# Reading a nanobody interface on a MarR family regulator, one substitution at a time

The target is a MarR family transcriptional regulator from Burkholderiales; the sequence shown may be only one domain of it.

Target sequence: MKEAFIRFLNLKNTLAIKADWLDLTSMQLLEICMVRSDAGQRLTITEAMGLTHVASPATIHRKLFQLLDAGYVTFEYESNNRRTKYLTPTAKSDEHFAKLGTLLLQSAT

Starting nanobody: QVQLQESGGGLVQTGGSLRLSCKASGRTSGILSIAWSRQAPGKQREFVASIFFDDNGTYYSGSVKGRFTVSRDNAKETVYLQMNDLKPEDSAVYYCAAYAEEEEYGEIKYLEYWGRGTQVTVSS

Predicted structure:
């Protein structure tokens, strides 16, 4: 199993060099957004700023706007609560992680 | 406590220009960024543009890049949104929001303040 994962890491690193990749912190935040969205529990901006193991709140705030500017996420508001903003991955993010998923399958053989 | 007041909305023809203002007052020293959002009838509110106060770095949604410019007048605590090449789909209520760091009793909090909005209508 270790060899398959090493193959995946090599393929992933090649993809990262080629892609519209921002930085490690931004992509880590995007991964968290993707996992939460898949679980039906989208990450809010307030929750993201509380991820102090990732970065300071001020740094996270800027990275979220960088992700939005690069087209990886949108801010979606709760219809009856204008203060709650959800981070919703875009089609660009779906495409990025679909490529990673393909690489993962290739590495398993 | 931060208060925000938008101004500069109105009626304009397709291809025209408007400049919106967002004036911040109150305890403004902790503001990290000011962002513009918009909401058309029957649609969700969407991000438009933002400016960060530490370096004046700017960020835009894909739908407005190249047409809109956000800027800041530090002396007046005012952020502007210059909107050029306006289209009917830009018609919305435009809101500014301030994201602020505030200290209370030795505890740092991150708060968001919203303005009341200004109407922009772009005619065909």
């Amino acid at each position: 199993m270790k060899e398959a994962f090493i193959r995946f890491l090599n393929l992933k690193n090649t993809l990262a060099i080629k892609a519209d990749w921002l930085d490690l912190t931004s992509m880590q935040l995007l991964e968290i957004c993707m996992v939460r969205s898949d679980a039906g529990q989208r990450l809010t901006i307030t929750e993201a700023m509380g991820l102090t193991h990732v970065a300071s709140p001020a740094t996270i705030h800027r990275k979220l706007f960088q992700l939005l500017d690069a087209g990886y996420v949108t801010f979606e508001y709760e219809s009856n609560n204008r203060r709650t903003k959800y981070l919703t991955p875009t089609a660009k993010s779906d495409e990025h992680f679909a490529k990673l998923g393909t690489l993962l399958l290739q590495s398993a053989t | 406590q931060v208060q925000l007041q938008e101004s500069g909305g109105g009626l304009v023809q397709t291809g025209g220009s408007l400049r919106l203002s967002c004036k911040a007052s109150g305890r403004t020293s902790g503001i990290l960024s000011i962002a513009w959002s918009r909401q058309a009838p029957g649609k969700q509110r969407e991000f438009v543009a933002s400016i960060f106060f530490d370096d004046n770095g700017t960020y835009y949604s894909g739908s407005v890049k190249g047409r809109f410019t956000v800027s800041r007048d530090n002396a007046k605590e005012t952020v502007y949104l210059q909107m050029n090449d306006l289209k009917p789909e830009d018609s919305a209520v435009y809101y500014c929001a301030a994201y602020a760091e505030e200290e209370e009793y030795g505890e740092i909090k991150y708060l968001e303040y919203w303005g009341r909005g200004t109407q922009v209508t772009v005619s065909s």

Every structure and every binding outcome below was computed, and nothing here was measured in a lab.

## 1. E112Y

The first running best was the starting nanobody itself. Residues are counted straight along each chain, so the nanobody numbers don't follow an antibody numbering scheme. This design replaced E112, in CDR3, with tyrosine. E112 had formed a salt bridge with the target's K85.

The substitution is predicted to impair binding by a large margin, so the starting nanobody remained the running best. The model gave no pose of Y112 reliable enough to read contacts from. A likely reason is charge: tyrosine is bulky and can hydrogen bond, but it has no negative charge to pair with the lysine.

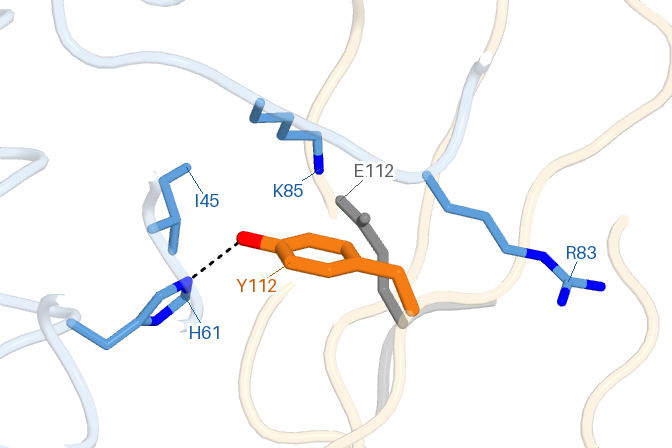
Close-up of E112Y, with the old side chain in gray, the new one in orange and the target's I45, H61, R83 and K85 in blue. Each close-up shows one of several predicted models, with close polar atoms joined by dashes; some don't hold up in repeat predictions, and the text doesn't count them.

## 2. Y110T

Y110 also sits in CDR3, where its ring packed against the target's M49 and P57, a nonpolar patch. The design put threonine there, a much smaller side chain with a hydroxyl of its own.

By the model, this version is far less likely to bind than the running best, and it was dropped. No trustworthy contacts could be assigned to T110. Threonine probably offers too little nonpolar surface to cover what the tyrosine had covered.

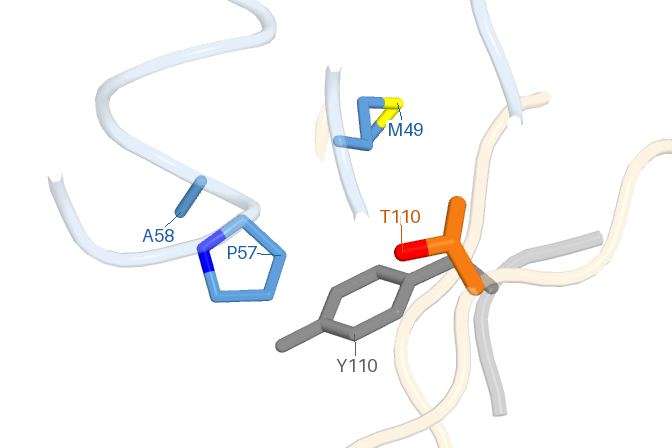
Close-up of Y110T, with the target's M49, P57 and A58.

## 3. D54E

In CDR2, D54 formed a salt bridge with the target's R62, as did its neighbor D55. The design changed D54 to glutamate, which keeps the negative charge and adds one carbon to the side chain.

The model rated the result less likely to bind, a plain step down, and the aspartate stayed. The position of E54 against the target was too uncertain to interpret. Since the charge is the same, the extra length is the natural suspect, though without a dependable pose that is only an inference.

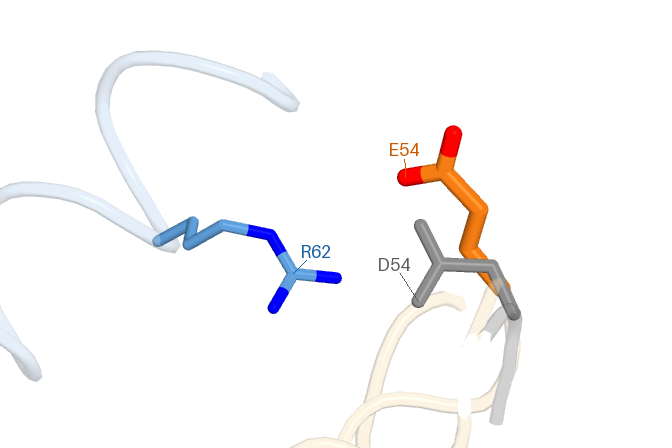
Close-up of D54E, with the target's R62.

## 4. F52G and Y99V

Two aromatic residues changed together here. F52, in CDR2, packed against the target's H61, R62 and F65, and it became glycine. Y99, in CDR3, packed against H61 and F65 and hydrogen bonded to K85; it became valine.

Together, the two substitutions are predicted to impair binding severely, and neither was kept. Neither new residue had a pose worth reading. The pair removed two aromatic rings from the same part of the target, which probably left H61 and F65 poorly covered. This design can't say how much of the loss belongs to each position.

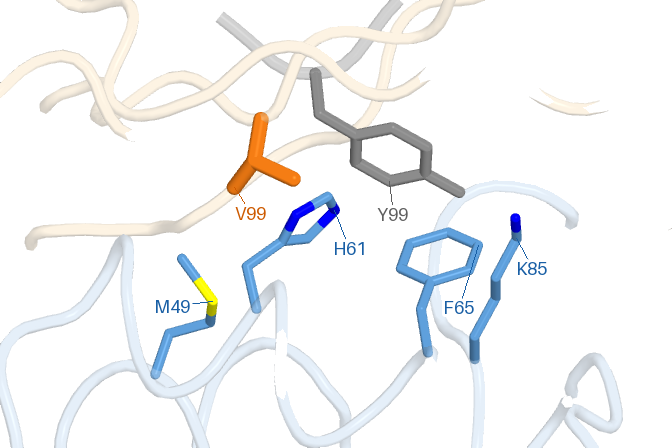
Close-up of Y99V, with the target's M49, H61, F65 and K85.

## 5. Y110R

This design returned to Y110, the CDR3 residue resting on the target's M49 and P57, and tried arginine. Arginine is long enough to reach across a surface, but it carries a positive charge at its tip.

It came out less likely to bind by the model, and Y110 was retained. Where R110 would settle was not predicted with confidence. The probable problem is polarity: a charged group gains little from a methionine and a proline, and burying it there is costly.

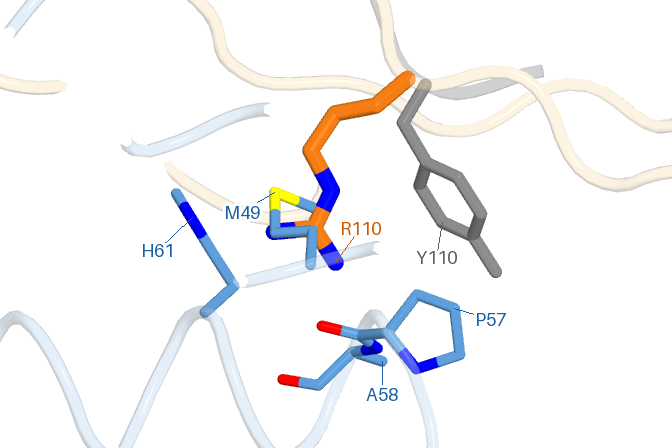
Close-up of Y110R, with the variant laid onto the earlier design's pose and the target's M49, P57, A58 and H61 drawn.

## 6. Y99L

Here Y99 was changed alone, to leucine. In the running best, still the starting nanobody, this CDR3 tyrosine packed against the target's H61 and F65 and hydrogen bonded to K85. Leucine is nonpolar and fairly large, but it is not aromatic and cannot make a side-chain hydrogen bond.

Binding is predicted to suffer badly, so the tyrosine stayed. L99 had no dependable placement. The substitution removed both the ring and the hydroxyl, so either loss could be responsible, and this design alone doesn't separate them.

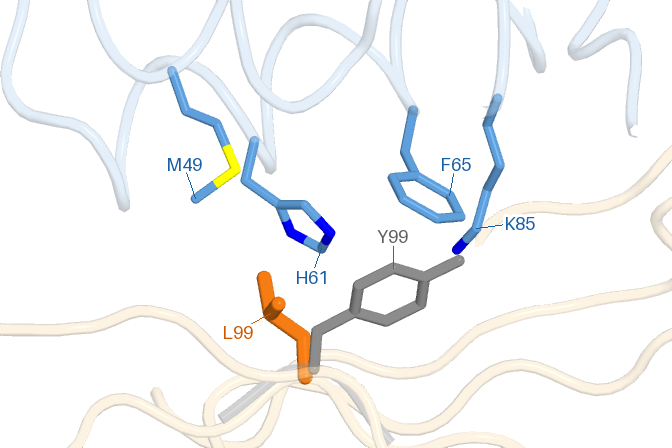
Close-up of Y99L, with the target's M49, H61, F65 and K85.

## 7. Y110I

Isoleucine was the next residue placed at 110, in CDR3. It gives up the aromatic ring and hydroxyl of Y110, which had packed on the target's M49 and P57, but it stays bulky and greasy.

The model saw practically no difference in binding between this design and the running best. It was not carried forward. I110 was predicted to pack against M49 and P57, as the tyrosine had, and also against A58 and H61. Elsewhere, the side chain of the nanobody's Q44 gained a hydrogen bond to the backbone of the target's Y77. The likely lesson is that this patch accepts a large nonpolar side chain whether or not it is aromatic.

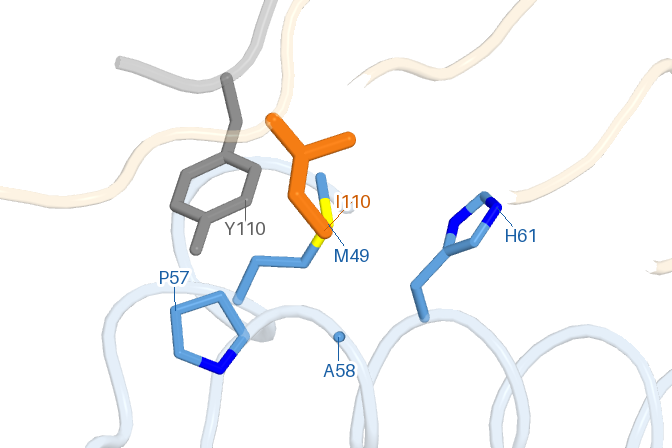
Close-up of Y110I, with the target's M49, P57, A58 and H61.

## 8. S33R

S33 lies in CDR1 and hydrogen bonded to the target's H61. The design swapped this small, neutral residue for arginine, which is large and positively charged.

The arginine version is much less likely to bind, by the model, and S33 was kept. No contact of R33 could be read with confidence. Size and charge both plausibly count against it: arginine needs far more room than serine, and histidine can itself carry a positive charge.

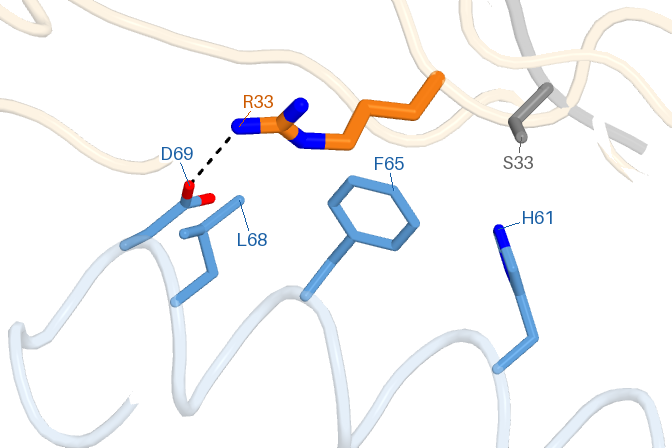
Close-up of S33R, with the target's H61, F65, L68 and D69.

## 9. A35Y and E112Y

This design paired a CDR1 substitution with one in CDR3. A35 made only marginal contact with the target's F65, and it became tyrosine. E112, salt bridged to the target's K85, also became tyrosine.

The combination is predicted to impair binding, and both original residues were retained. Neither tyrosine was placed with confidence. E112Y had already looked harmful alone, and losing the negative charge opposite K85 probably hurt here too. What A35Y contributed, for better or worse, remains unknown.

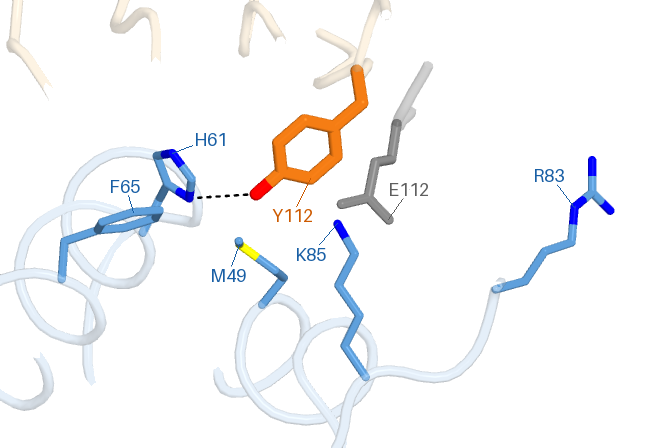
Close-up of E112Y, with the target's M49, H61, F65, R83 and K85.

## 10. G57E and E104D

Both positions in this design started without a steady contact to the target. G57, in CDR2, became glutamate, gaining a side chain and a negative charge. E104, in CDR3, became aspartate, which keeps the charge on a shorter side chain.

The pair is predicted to improve binding, and the design carrying both E57 and D104 became the running best. E57 came only marginally into contact with the target's R62, while D104 still had no steady partner. An acidic residue near an arginine is a sensible source of attraction, but so slight a contact doesn't firmly explain the gain. Nor can the credit be divided, because the two substitutions were made together.

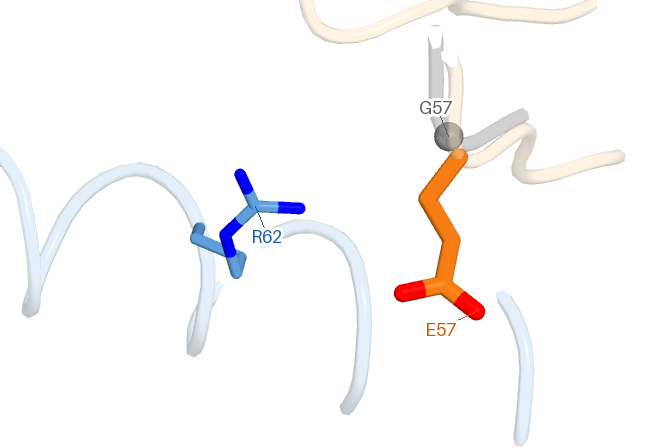
Close-up of G57E, with the target's R62.

## 11. S29D and Y99L

S29, in CDR1, had no steady contact with the target and became aspartate. Y99, in CDR3, became leucine. In the new running best, Y99 was predicted to pack against the target's M49 and H61.

The model judged this design far less likely to bind, so S29 and Y99 both stayed. Contacts for the two new residues were too uncertain to use. Leucine at 99 had also done badly by itself in the starting nanobody, so the missing aromatic ring may again be to blame. The effect of S29D can't be isolated.

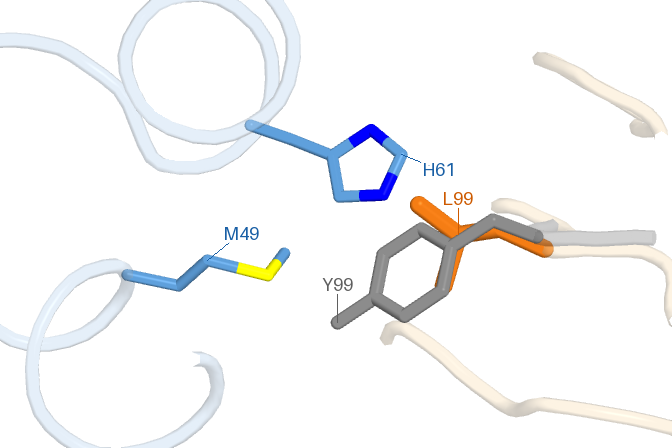
Close-up of Y99L, with the target's M49 and H61.

## 12. I34M

I34 is a CDR1 residue with no steady contact to the target. Methionine, its replacement, is also nonpolar, but longer and more flexible.

Binding is predicted to weaken, and the isoleucine was kept. M34 made no steady contact either, but its surroundings changed: the nanobody's A35 no longer packed on the target's F65, and Y59 lost its hydrogen bond to R62 while packing against that residue instead. A different side-chain shape at 34 may have disturbed its neighbors, though the contacts show only that the changes occurred together.

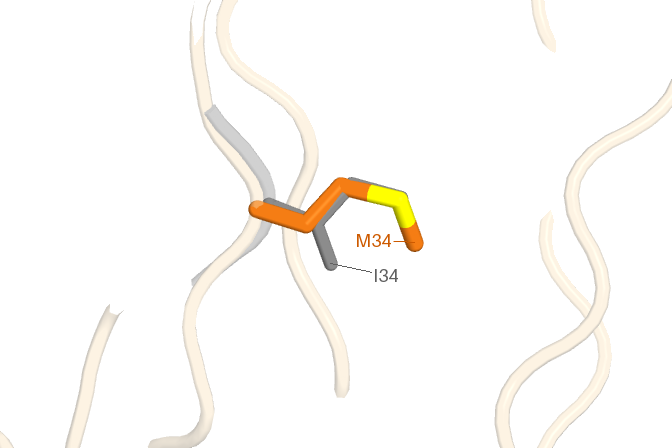
Close-up of I34M, where no target residue is close enough to be drawn.

## 13. S50R and D55E

Two CDR2 residues changed in this design. S50 packed against the target's F65 and became arginine. D55 held a salt bridge with the target's R62 and became glutamate, one carbon longer with the same charge.

Together they are predicted to impair binding strongly, and neither was carried forward. The model offered no reliable contacts for R50 or E55. Replacing a small serine with a large, charged arginine against F65 is a plausible cause, but D55E may have contributed, and the pair can't be untangled.

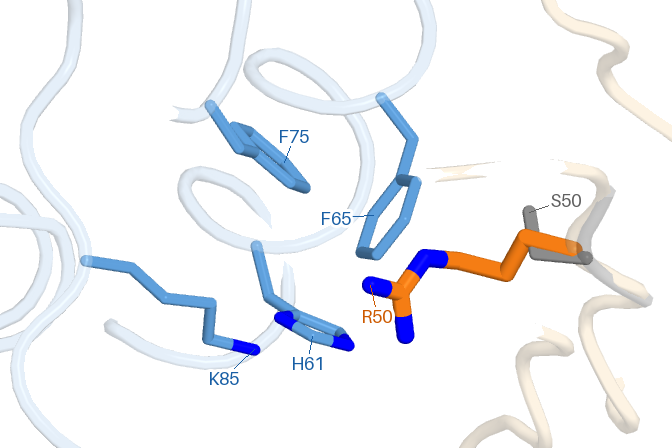
Close-up of S50R, with the variant laid onto the earlier design's pose and the target's H61, F65, F75 and K85 drawn.

## 14. Y99I

Position 99 in CDR3 came up again, this time with isoleucine. Y99 packed against the target's M49 and H61 in the running best. Isoleucine is nonpolar like leucine, but branched closer to the backbone.

This design is much less likely to bind, by the model, and Y99 remained. I99 had no pose that could be trusted. Like leucine, isoleucine lacks an aromatic ring, and greasiness alone does not seem to be enough at this position.

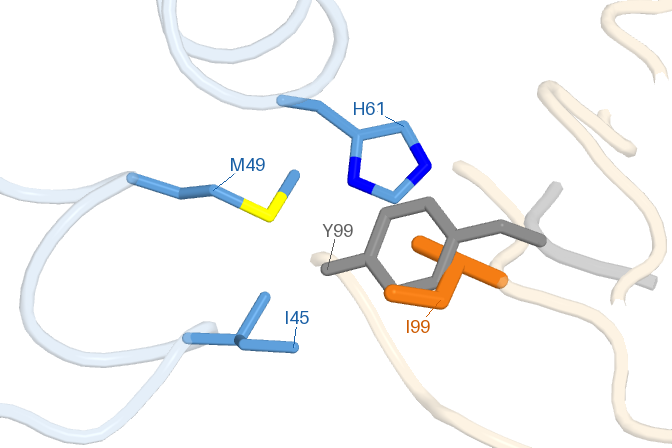
Close-up of Y99I, with the target's I45, M49 and H61.

## 15. Y59E

Y59, in CDR2, was a busy residue: it hydrogen bonded to the target's R62 and Q66 and packed against F65, Q66 and D69. The design replaced it with glutamate, whose negative charge could in principle suit R62.

A large loss of binding is predicted, and Y59 was retained. No contacts could be assigned to E59 with any assurance. Glutamate has no ring to cover F65, and its charge is the same as that of D69, so any attraction to R62 was probably not enough to compensate.

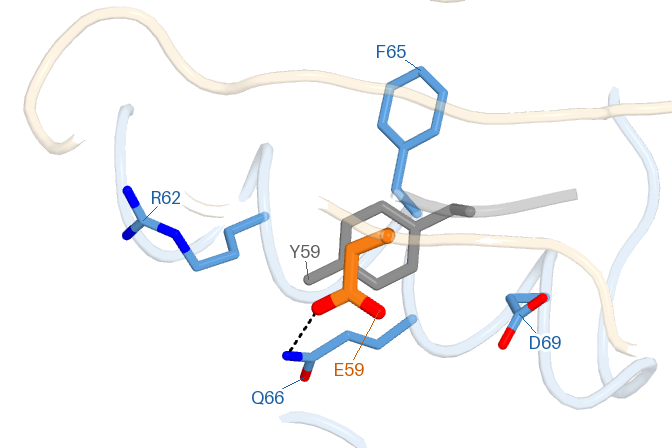
Close-up of Y59E, with the target's R62, F65, Q66 and D69.

## 16. Y59P

The same CDR2 tyrosine was then changed to proline. At stake were the same contacts with the target: hydrogen bonds to R62 and Q66, and packing on F65, Q66 and D69. Proline is compact and rigid, with no hydrogen-bonding group in its side chain.

This, too, is predicted to impair binding by a wide margin, and the tyrosine stayed. The pose of P59 was unreliable. Proline can supply neither the aromatic surface nor the side-chain hydrogen bonds, which is probably reason enough.

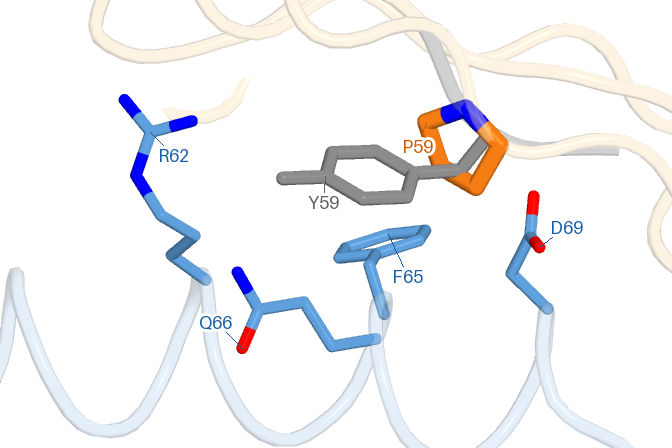
Close-up of Y59P, with the variant laid onto the earlier design's pose and the target's R62, F65, Q66 and D69 drawn.

## 17. Y99F

Phenylalanine differs from tyrosine by a single hydroxyl. This design made that change at Y99, the CDR3 residue packed on the target's M49 and H61.

The model considered it more likely to bind, and F99 joined E57 and D104 in the new running best. F99 kept the packing on M49 and H61. Nearby, the nanobody's F47 gained contact with the target's F75, and Y110 with A58. In exchange, L32 lost its packing on A58, A35 its packing on F65, and S33 its hydrogen bond to H61. The ring is probably what matters at 99, with the hydroxyl dispensable. The mixed contact changes don't explain the gain by themselves.

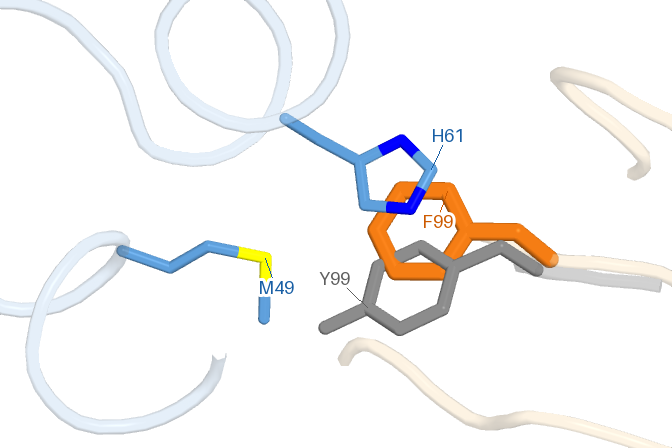
Close-up of Y99F, with the target's M49 and H61.

## 18. S33D

In the running best, the CDR1 residue S33 made only slight contact with the target's H61. The design replaced it with aspartate, still fairly small but negatively charged.

The substitution is predicted to improve binding, so D33 was carried forward. D33 hydrogen bonded to H61, and the nanobody's L32 again packed against the target's A58. An acidic group is a reasonable partner for histidine, which can hydrogen bond and may carry a positive charge. That also fits the poor result for arginine at this position.

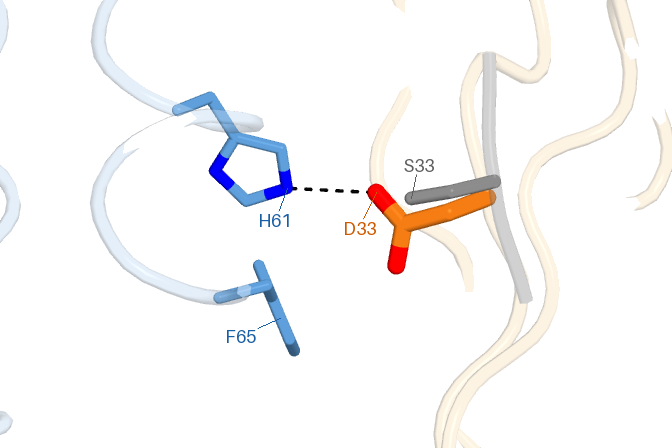
Close-up of S33D, with the target's H61 and F65.

## The overall best

The best design combined S33D, G57E, Y99F and E104D. It is predicted to bind far better than the starting nanobody, with moderate confidence in the modelled interface.

Final nanobody: QVQLQESGGGLVQTGGSLRLSCKASGRTSGILDIAWSRQAPGKQREFVASIFFDDNETYYSGSVKGRFTVSRDNAKETVYLQMNDLKPEDSAVYYCAAFAEEEDYGEIKYLEYWGRGTQVTVSS

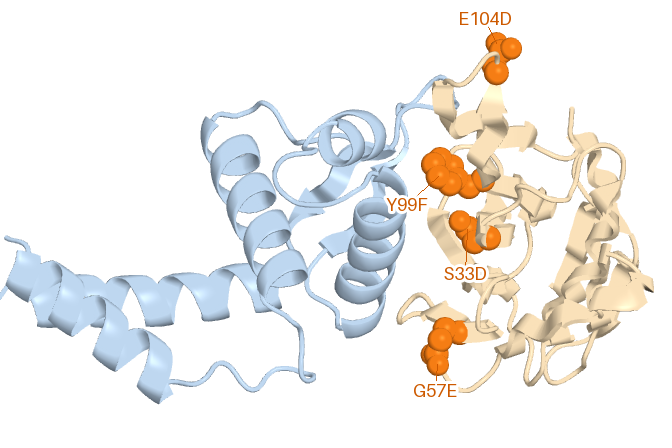
The whole final complex, with the target in pale blue, the nanobody in pale orange and the side chains that differ from the start shown as orange spheres.

## What this target wants from a binder

The predictions favor aromatic side chains over the target's M49, H61 and F65. At nanobody position 99, phenylalanine did better than tyrosine, while leucine and isoleucine did much worse, so a nonpolar side chain without a ring is best avoided. Position 59 favors tyrosine, which both packs and hydrogen bonds; glutamate and proline each did badly. F52 probably matters too, but its only replacement was tested alongside Y99V.

Position 110, facing M49 and P57, wants nonpolar bulk. Tyrosine and isoleucine were about equal, whereas small threonine and charged arginine were predicted to be worse.

Acidic residues suit the target's basic side chains. The predictions favor glutamate at 112, opposite K85, and aspartate rather than glutamate at 54, opposite R62. D55 faces R62 as well, but its replacement was tested only together with S50R. Position 33, beside H61, favors a small acidic residue and disfavors arginine. The gain from G57E with E104D fits the same theme, but it can't be assigned to either one.

Near F65, a large charged residue at position 50 looks risky, though that rests on a paired test. Position 34 favors isoleucine over methionine even without touching the target. Contacts from Y60 and K65 to the target's D69 persist in the final model, but neither residue was varied, so their importance remains open.